A single phenylalanine, exposed on a helix and flanked by greasy and charged neighbours, is the most distinctive feature of this site on the target, prefoldin subunit 1 (from Bilateria). The binder is a small protein of two helices joined by an acidic loop. All structures and all effects on binding described here are computed, not measured, and whether any design really binds is unknown.

Target sequence: MAVPAGLPVDQELKKAFQELQTKMISTQQQLKVADAQIEAQRRLQQHAKLTDKEISSLPEETRVYEGVGRMFLLQPIPTVRENLKTKMESSDEKIKKLQSNKTYLERNVKESQENIREMIMQKKAAS

Starting binder sequence: SSGDDDLLMFVMRIVKTAELMMKMNKKANDDDDDDGDDDDDSDEVIEEMMKEVIELAKELLEIL

Folding the sequences together gives this model.
């Protein structure tokens, strides 16, 4: 059974727009979630940075409690500062991953938009 | 011509939806912003995406 010329392009174009619309709604939601997650990580970094500043003014032999899960452990200041540094580095890596995911989502939408642009140009040339 | 009319109405609906999403996105941005030190928010990117969809839809309408 033959498909008339022109109909496949119109069907593909409509389908591409429907898919783009769905993708943009999902992408908007995912970008907003990523923004919130980045903000949460930045707050953790800020807290760690302030904590490090506070304990840096204490005598070196001071021992402080560090929250570990549901418990507190008494630890030397150098150990706590190293743990804070590790926490800040981990948050920075998570932020970079979140930013890469946002870039991927943006690129994915842009590629879909370019595909639709080419399909529109093909329909225009066929006219 | 009936096929083109269906596509036309679909495309116009896409434009309307994108315009509404842009309006709602701007309305949600309220005031109590902190310092603006973290400009990673996606509002401008989302707005650009919606504007590009509207532009594509308008280009298609021009040839229908």
């Amino acid at each position: 059974m033959a498909v008339p010329a022109g109909l496949p392009v119109d069907q593909e174009l409509k389908k591409a727009f429907q898919e783009l619309q769905t993708k943009m709604i999902s992408t908007q939601q995912q970008l907003k979630v990523a923004d919130a997650q980045i903000e949460a990580q930045r707050r953790l970094q800020q807290h760690a940075k302030l904590t490090d500043k506070e304990i840096s003014s204490l005598p070196e032999e001071t021992r402080v409690y560090e929250g570990v899960g549901r418990m507190f452990l008494l630890q030397p200041i150098p150990t706590v500062r190293e743990n804070l540094k590790t926490k800040m580095e981990s948050s920075d890596e998570k932020i970079k991953k979140l930013q890469s995911n946002k870039t991927y989502l943006e690129r994915n939408v842009k590629e879909s938009q370019e595909n639709i642009r080419e399909m529109i140009m093909q329909k225009k040339a066929a006219s | 011509s009936s096929g083109d009319d269906d596509l036309l109405m679909f495309v116009m609906r896409i434009v309307k939806t994108a315009e509404l999403m842009m309006k709602m996105n701007k309305k949600a941005n309220d005031d109590d912003d902190d310092d603006g030190d973290d400009d990673d928010d996606s509002d401008e990117v989302i707005e650009e995406m919606m504007k590009e969809v509207i532009e594509l839809a308008k280009e298609l309408l021009e040839i229908l």

The phenylalanine is target F17. In the starting model, binder F10 on helix 1 and binder L56 on helix 2 both pack against it. Helix 1 runs on past target Q21 and I25, while helix 2 touches both target helices, from L31 and E106 at one end to K123 and K124 at the other. This start is the first template, and each mutant is compared with the template of its moment.

### L7S + I14H + V45H

This mutant places polar side chains at two helix 1 positions and one helix 2 position, and it ranks lower than the template, which stays unchanged. S7 gains a hydrogen bond to target K14, where L7 made only slight contact. H14 still packs on target Q21, and H45 adds a hydrogen bond to its packing on target E106. The new polar contacts probably do not repay the loss of three greasy side chains, though the share of each is unknown.

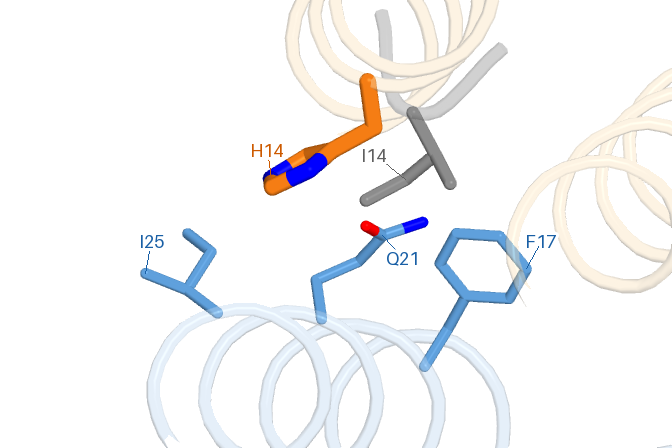
Close-up of I14H, with the old side chain in gray, the new one in orange and target residues F17, Q21 and I25 in blue. In every panel, a dashed line is a polar contact in that particular model; the text counts only contacts that most of the models share.

### F10Y + D41H + S42D

With substitutions on helix 1, in the loop and at the start of helix 2, the modelled interface deteriorates, and the template is kept. Y10 still packs on target F17 and Q18 and gains a hydrogen bond to Q21, but loses K14. H41, like D41, has little contact. D42 gains a salt bridge with target K102 but gives up packing on L31 and hydrogen bonds to D35. It now sits near D35 and E106, so repulsion between like charges may contribute.

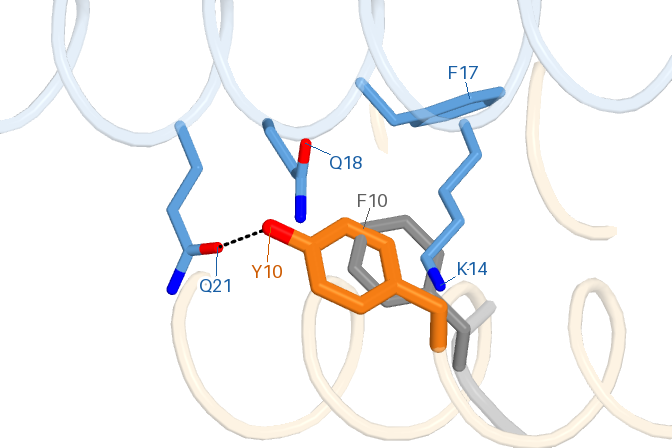
Close-up of F10Y, with target residues K14, F17, Q18 and Q21.

### I14E + V53I + L56Y

This trio is predicted to be severely damaging, so the template stands. In the template, I14 packs on target Q21, V53 on L20 and M24, and L56 on F17, Q113, I116, R117 and I120. The mutant yields no reliable pose, hence no new contacts to compare. A charge at 14 and a bulkier, more polar ring at 56 are plausible causes, but they cannot be separated.

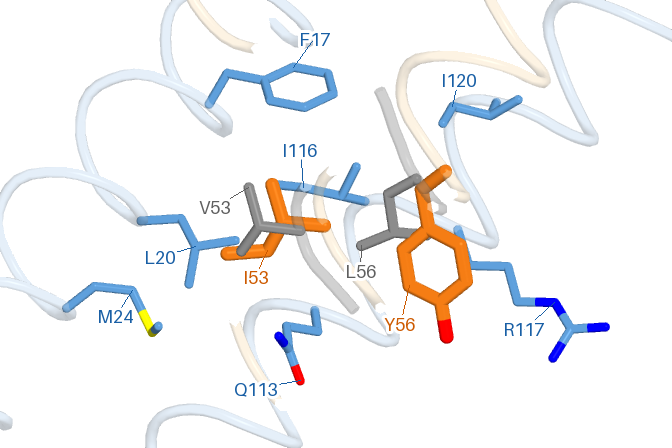
Close-up of L56Y and V53I, with target residues F17, L20, M24, Q113, I116, R117 and I120.

### S42Q + M50L + E52R

All three substitutions lie on helix 2, and together they are predicted to be tolerated: the rank is essentially unchanged and the template is retained. Q42 packs on target L31 and D35 but loses the hydrogen bonds S42 made. L50 keeps the packing on M24. R52 still packs on Q113 without the salt bridge E52 formed with R117. Some polar links here may matter little, or gains and losses may cancel.

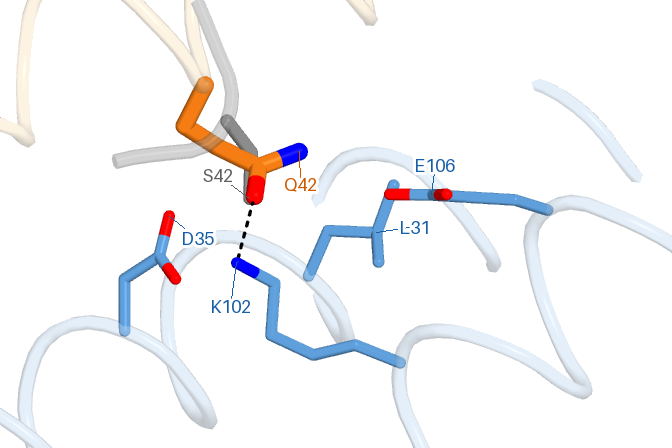
Close-up of S42Q, with target residues L31, D35, K102 and E106.

### I46M + M49L + M50I

Here three neighbouring greasy residues on helix 2 are exchanged for other greasy ones, and the mutant ranks higher. All three substitutions enter the template. M46 exchanges contact with target K32 for T27 and L31, keeping Q28. L49 drops T27 and E106 but adds M24 and K110, and its backbone still hydrogen-bonds to Q113. I50 stays on M24, which binder M21 now also touches. Better nonpolar packing around M24 and L31 is a likely reason, with credit shared among the three.

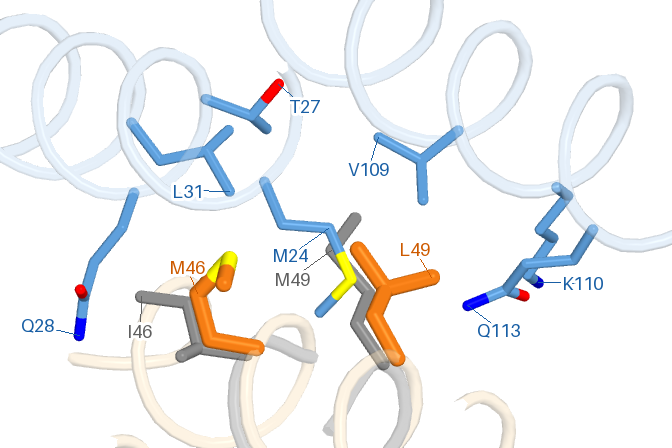
Close-up of M49L and I46M, with target residues M24, T27, Q28, L31, V109, K110 and Q113.

### D4R + L56S + I63Q

This mutant changes the beginning of helix 1 and two positions on helix 2, and the prediction is a large loss; the template does not move. D4 lies near target D10, a like charge, while I63 packs on K123 and K124. L56 again covers F17 and its neighbours. No dependable pose emerges. Serine is too small and polar to replace leucine's greasy packing, which may explain much of the fall, but the trio does not isolate it.

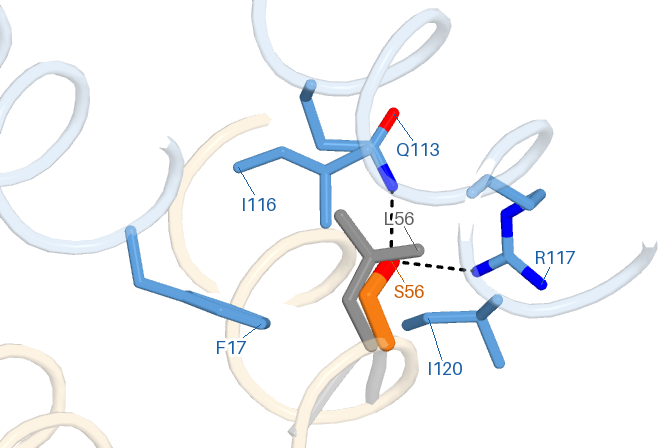
Close-up of L56S, with target residues F17, Q113, I116, R117 and I120.

### S42M + L56Y + L60Y

Three helix 2 substitutions, two of them to tyrosine, make the modelled interface deteriorate sharply, and the template is unchanged. S42 had packed on target L31 and hydrogen-bonded to D35; L60 had packed on L13, F17, I120 and K123, beside L56. Again the model finds no trustworthy placement. Two bulky rings may not fit where two leucines did, although S42M could also contribute.

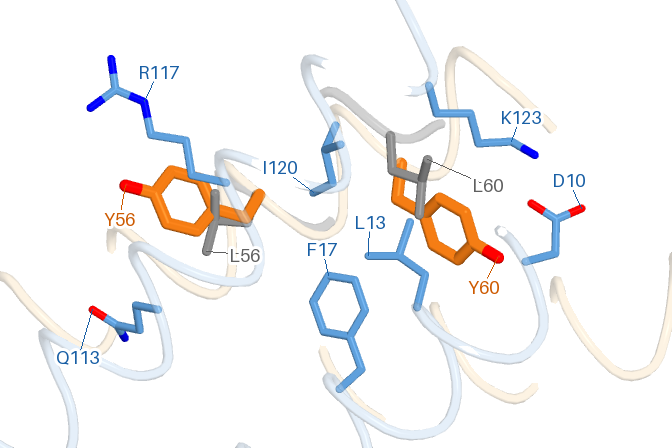
Close-up of L56Y and L60Y, with target residues D10, L13, F17, Q113, R117, I120 and K123.

### G3D + V11L + V45I

This mutant alters two helix 1 positions and one on helix 2, and it is predicted to be advantageous; all three substitutions join the template. D3 packs on target A5 and G6 and hydrogen-bonds to the backbone of G6, where G3 had no steady contact. L11 now reaches F17, which V11 did not. I45 keeps E106 and adds L31. The larger greasy side chains probably cover more nonpolar surface, but the three effects are not separated.

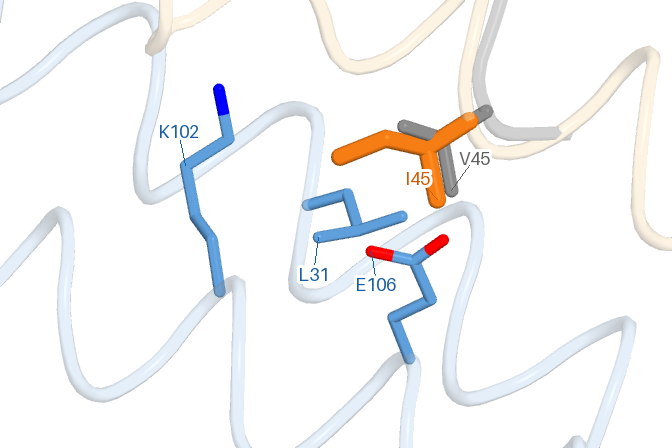
Close-up of V45I, with target residues L31, K102 and E106.

### L8K + I14L + D41E

Two helix 1 substitutions and one in the loop leave the rank about where it was, and the template is kept. Neither L8 nor K8 has steady target contact, and position 41 stays marginal. L14 packs on target F17 and Q21 exactly as I14 does, which fits two greasy side chains of equal size. D3 loses its contacts with A5 and G6, with no visible penalty overall.

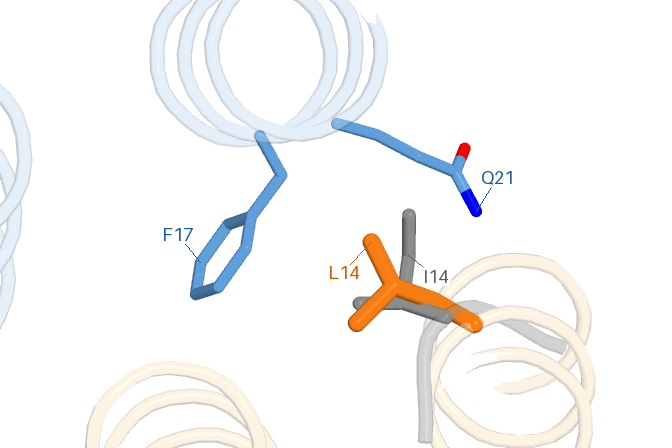
Close-up of I14L, with target residues F17 and Q21.

### F10H + I14L + D39V

With two helix 1 substitutions and one in the loop, this mutant ranks lower, and the template remains. H10 packs on and hydrogen-bonds to target K14 but leaves F17 and Q18. L14 keeps its contacts, while V39 loses the backbone hydrogen bond to K102. Histidine is smaller and more polar than phenylalanine, so poorer cover of F17 is a reasonable inference.

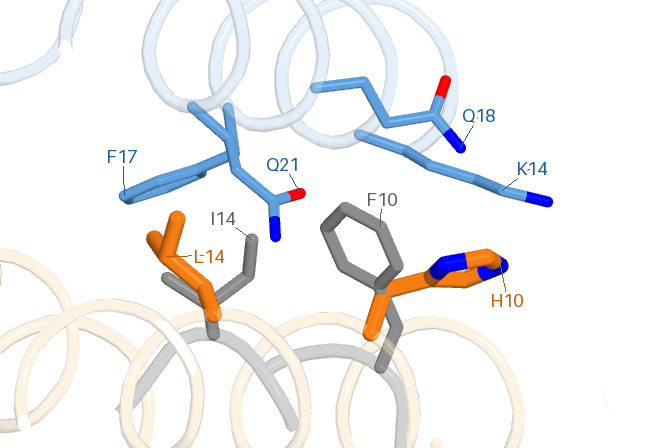
Close-up of F10H and I14L, with target residues K14, F17, Q18 and Q21.

### D4R + D39V + V53E

This set spans helix 1, the loop and helix 2, and it is predicted to be tolerated, with no real change in rank and no change to the template. R4 has no steady contact but removes the like charge near target D10. V39 again lacks the backbone bond to K102. E53 still packs on L20 and M24. Relief at position 4 may offset the charge introduced at 53.

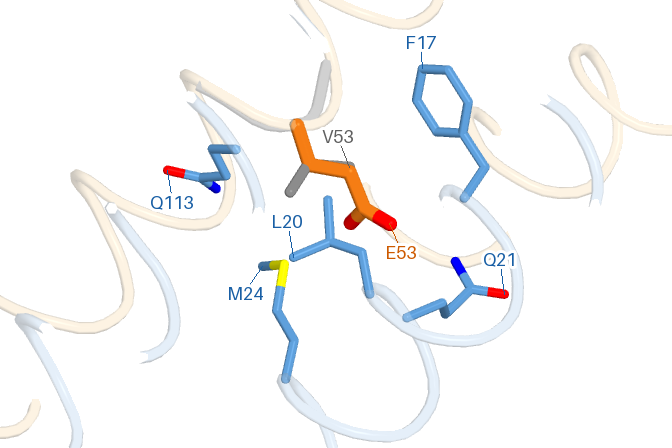
Close-up of V53E, with target residues F17, L20, Q21, M24 and Q113.

### L7M + D39G + L49R

One substitution each on helix 1, the loop and helix 2 gives a rank level with the template, which is retained. M7 keeps target D10 and adds K14. G39 loses the backbone bond to K102. R49 gives up M24 but still packs on V109 and K110 and gains a hydrogen bond to Q113. That gain may compensate for its like charge near K110.

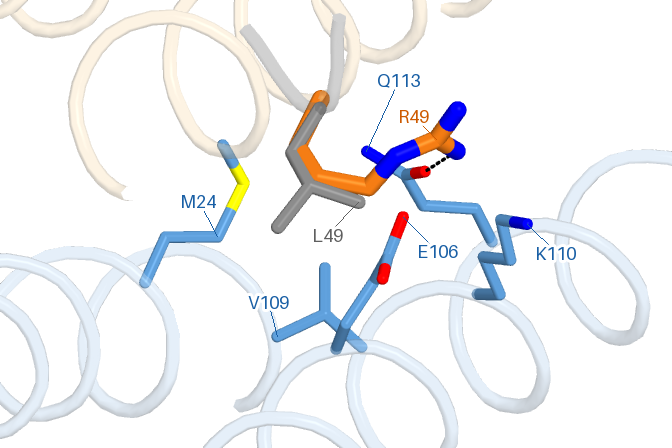
Close-up of L49R, with target residues M24, E106, V109, K110 and Q113.

### F10Y + N25H + D38Y

Two helix 1 positions and one loop position change here, and the mutant ranks far lower, leaving the template in place. Y10 keeps target F17 and Q18 but loses K14. H25, like N25, only grazes Q28, and Y38 gains packing on R42. D3 loses A5 and G6, a change tolerated elsewhere. These contacts do not explain so large a fall.

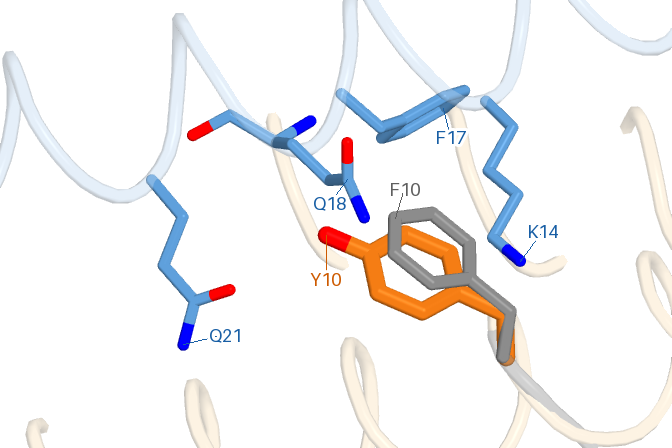
Close-up of F10Y, with target residues K14, F17, Q18 and Q21.

### M46A + E48L + A57L

All on helix 2, these substitutions are predicted to be strongly damaging, and the template stays. A46 barely reaches target Q28 and L31 and loses T27. L48 escapes the like charge of E106 but forfeits the salt bridge with K110. L57 still packs on F17. Alanine is too short to replace methionine's packing, a likely but unisolated part of the loss.

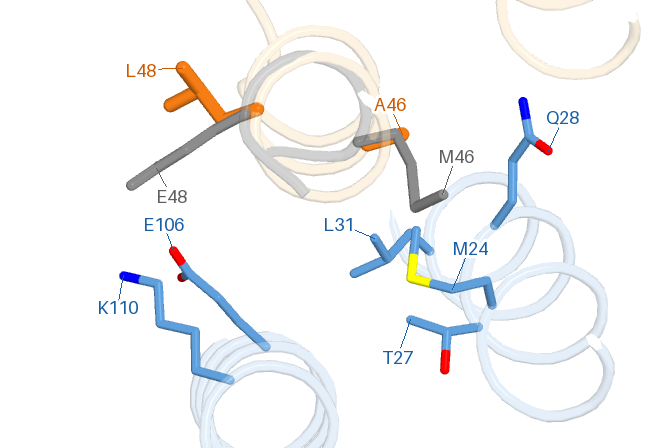
Close-up of M46A and E48L, with target residues M24, T27, Q28, L31, E106 and K110.

### D3F + L56F + I63L

With one substitution on helix 1 and two on helix 2, the mutant ranks lower and the template holds. The binder adopts a different pose, so the contacts are not a like-for-like comparison. F3 now packs on target L13, I120, K123, K124 and S127. F56 keeps F17, Q113 and I116 and adds L20, but loses R117 and I120; L63 moves to R117 and M121. The added aromatic bulk may favour the shift.

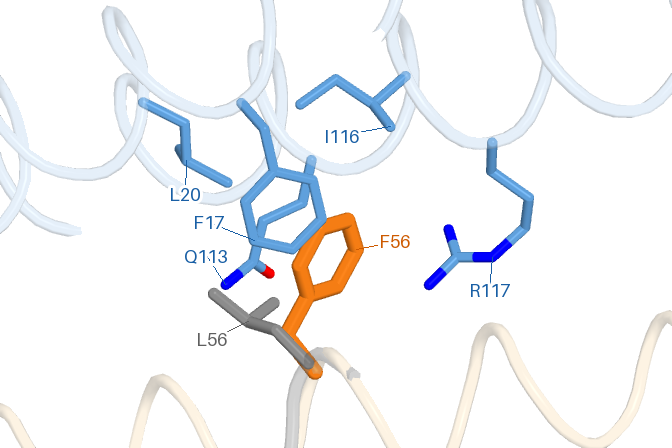
Close-up of L56F, with the old binder laid onto the new pose and target residues F17, L20, Q113, I116 and R117.

### L7W + L11W + L49I

Two tryptophans on helix 1 and an isoleucine on helix 2 make the modelled interface much worse; the template is kept. W7 adds target K14 to D10, and W11 adds L13 to F17. I49 retains M24, V109 and K110 but loses the backbone bond to Q113. The extra contacts do not explain the drop, though two such large side chains may crowd the helix.

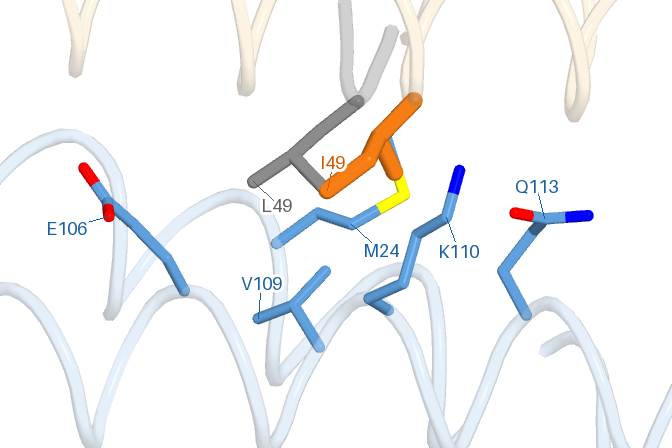
Close-up of L49I, with target residues M24, E106, V109, K110 and Q113.

### I14P + D40N + I45L

This combination touches helix 1, the loop and helix 2, and it ranks far lower, so the template is unchanged. P14 loses target F17 and keeps Q21. N40 removes a like charge near D35, and L45 holds the same L31 and E106 contacts as I45. Proline disrupts helices, making I14P the likeliest culprit, though not a proven one.

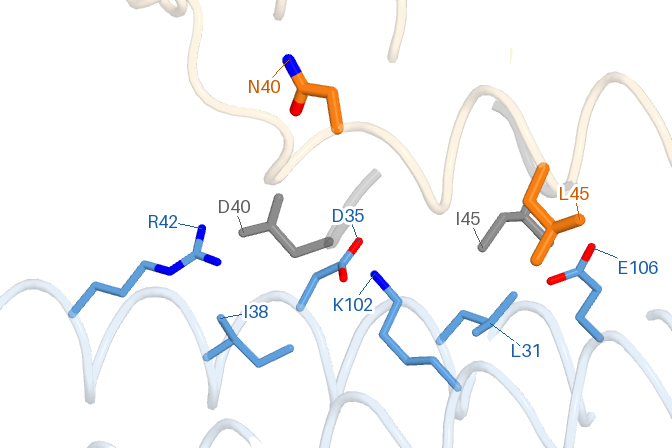
Close-up of I45L and D40N, with target residues L31, D35, I38, R42, K102 and E106.

### F10R + E52D + L56S

One helix 1 and two helix 2 substitutions produce a large predicted loss, and the template stands. F10 had packed on target K14, F17 and Q18, L56 on F17 and its neighbours, and E52 on Q113 with a salt bridge to R117. No reliable pose remains. Removing two greasy side chains from around F17 is a plausible cause.

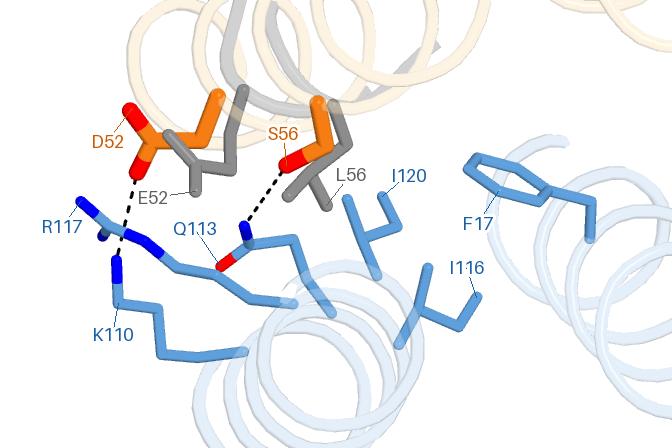
Close-up of L56S and E52D, with target residues F17, K110, Q113, I116, R117 and I120.

### The best design

The best design overall is the last template, the start plus I46M, M49L, M50I, G3D, V11L and V45I. It is predicted to rank above the start.

Final binder sequence: SSDDDDLLMFLMRIVKTAELMMKMNKKANDDDDDDGDDDDDSDEIMEELIKEVIELAKELLEIL

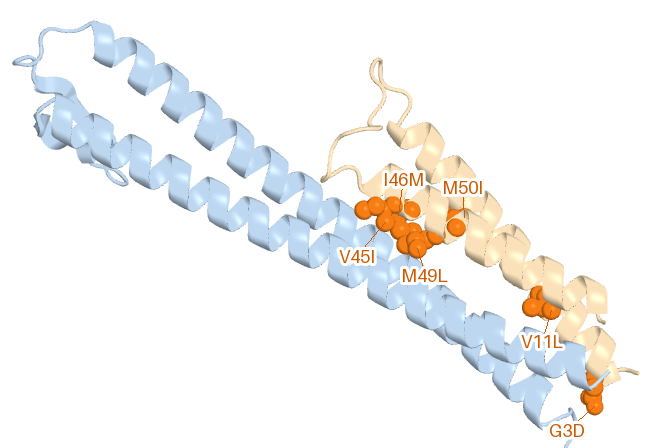
The whole final complex, with the target in pale blue, the binder in pale orange and the side chains that differ from the start as orange spheres.

### What this target wants from a binder

The predictions favor greasy cover over target F17. Binder position 10 is best kept as phenylalanine: tyrosine, histidine and arginine all appear only in mutants that lose. Position 56 is best kept as leucine, since tyrosine, serine and phenylalanine fare no better, though always in company. Position 14 accepts leucine or isoleucine; polar, charged or proline replacements occur only in losing sets.

Around target M24 and L31, the predictions favor methionine at 46, isoleucine at 50 and isoleucine at 45, with leucine at 49, although arginine at 49 is tolerated in one combination. Leucine at 11 belongs to a winning set, while tryptophan there belongs to a losing one.

Polar links look more negotiable. Losing the backbone bond from position 39, or the contacts of D3, can be neutral, and arginine at 52 is tolerated in one set. The main things to avoid are shrinking or polarising the cover over F17, and assuming that more contacts, or bulkier rings, mean a better predicted interface.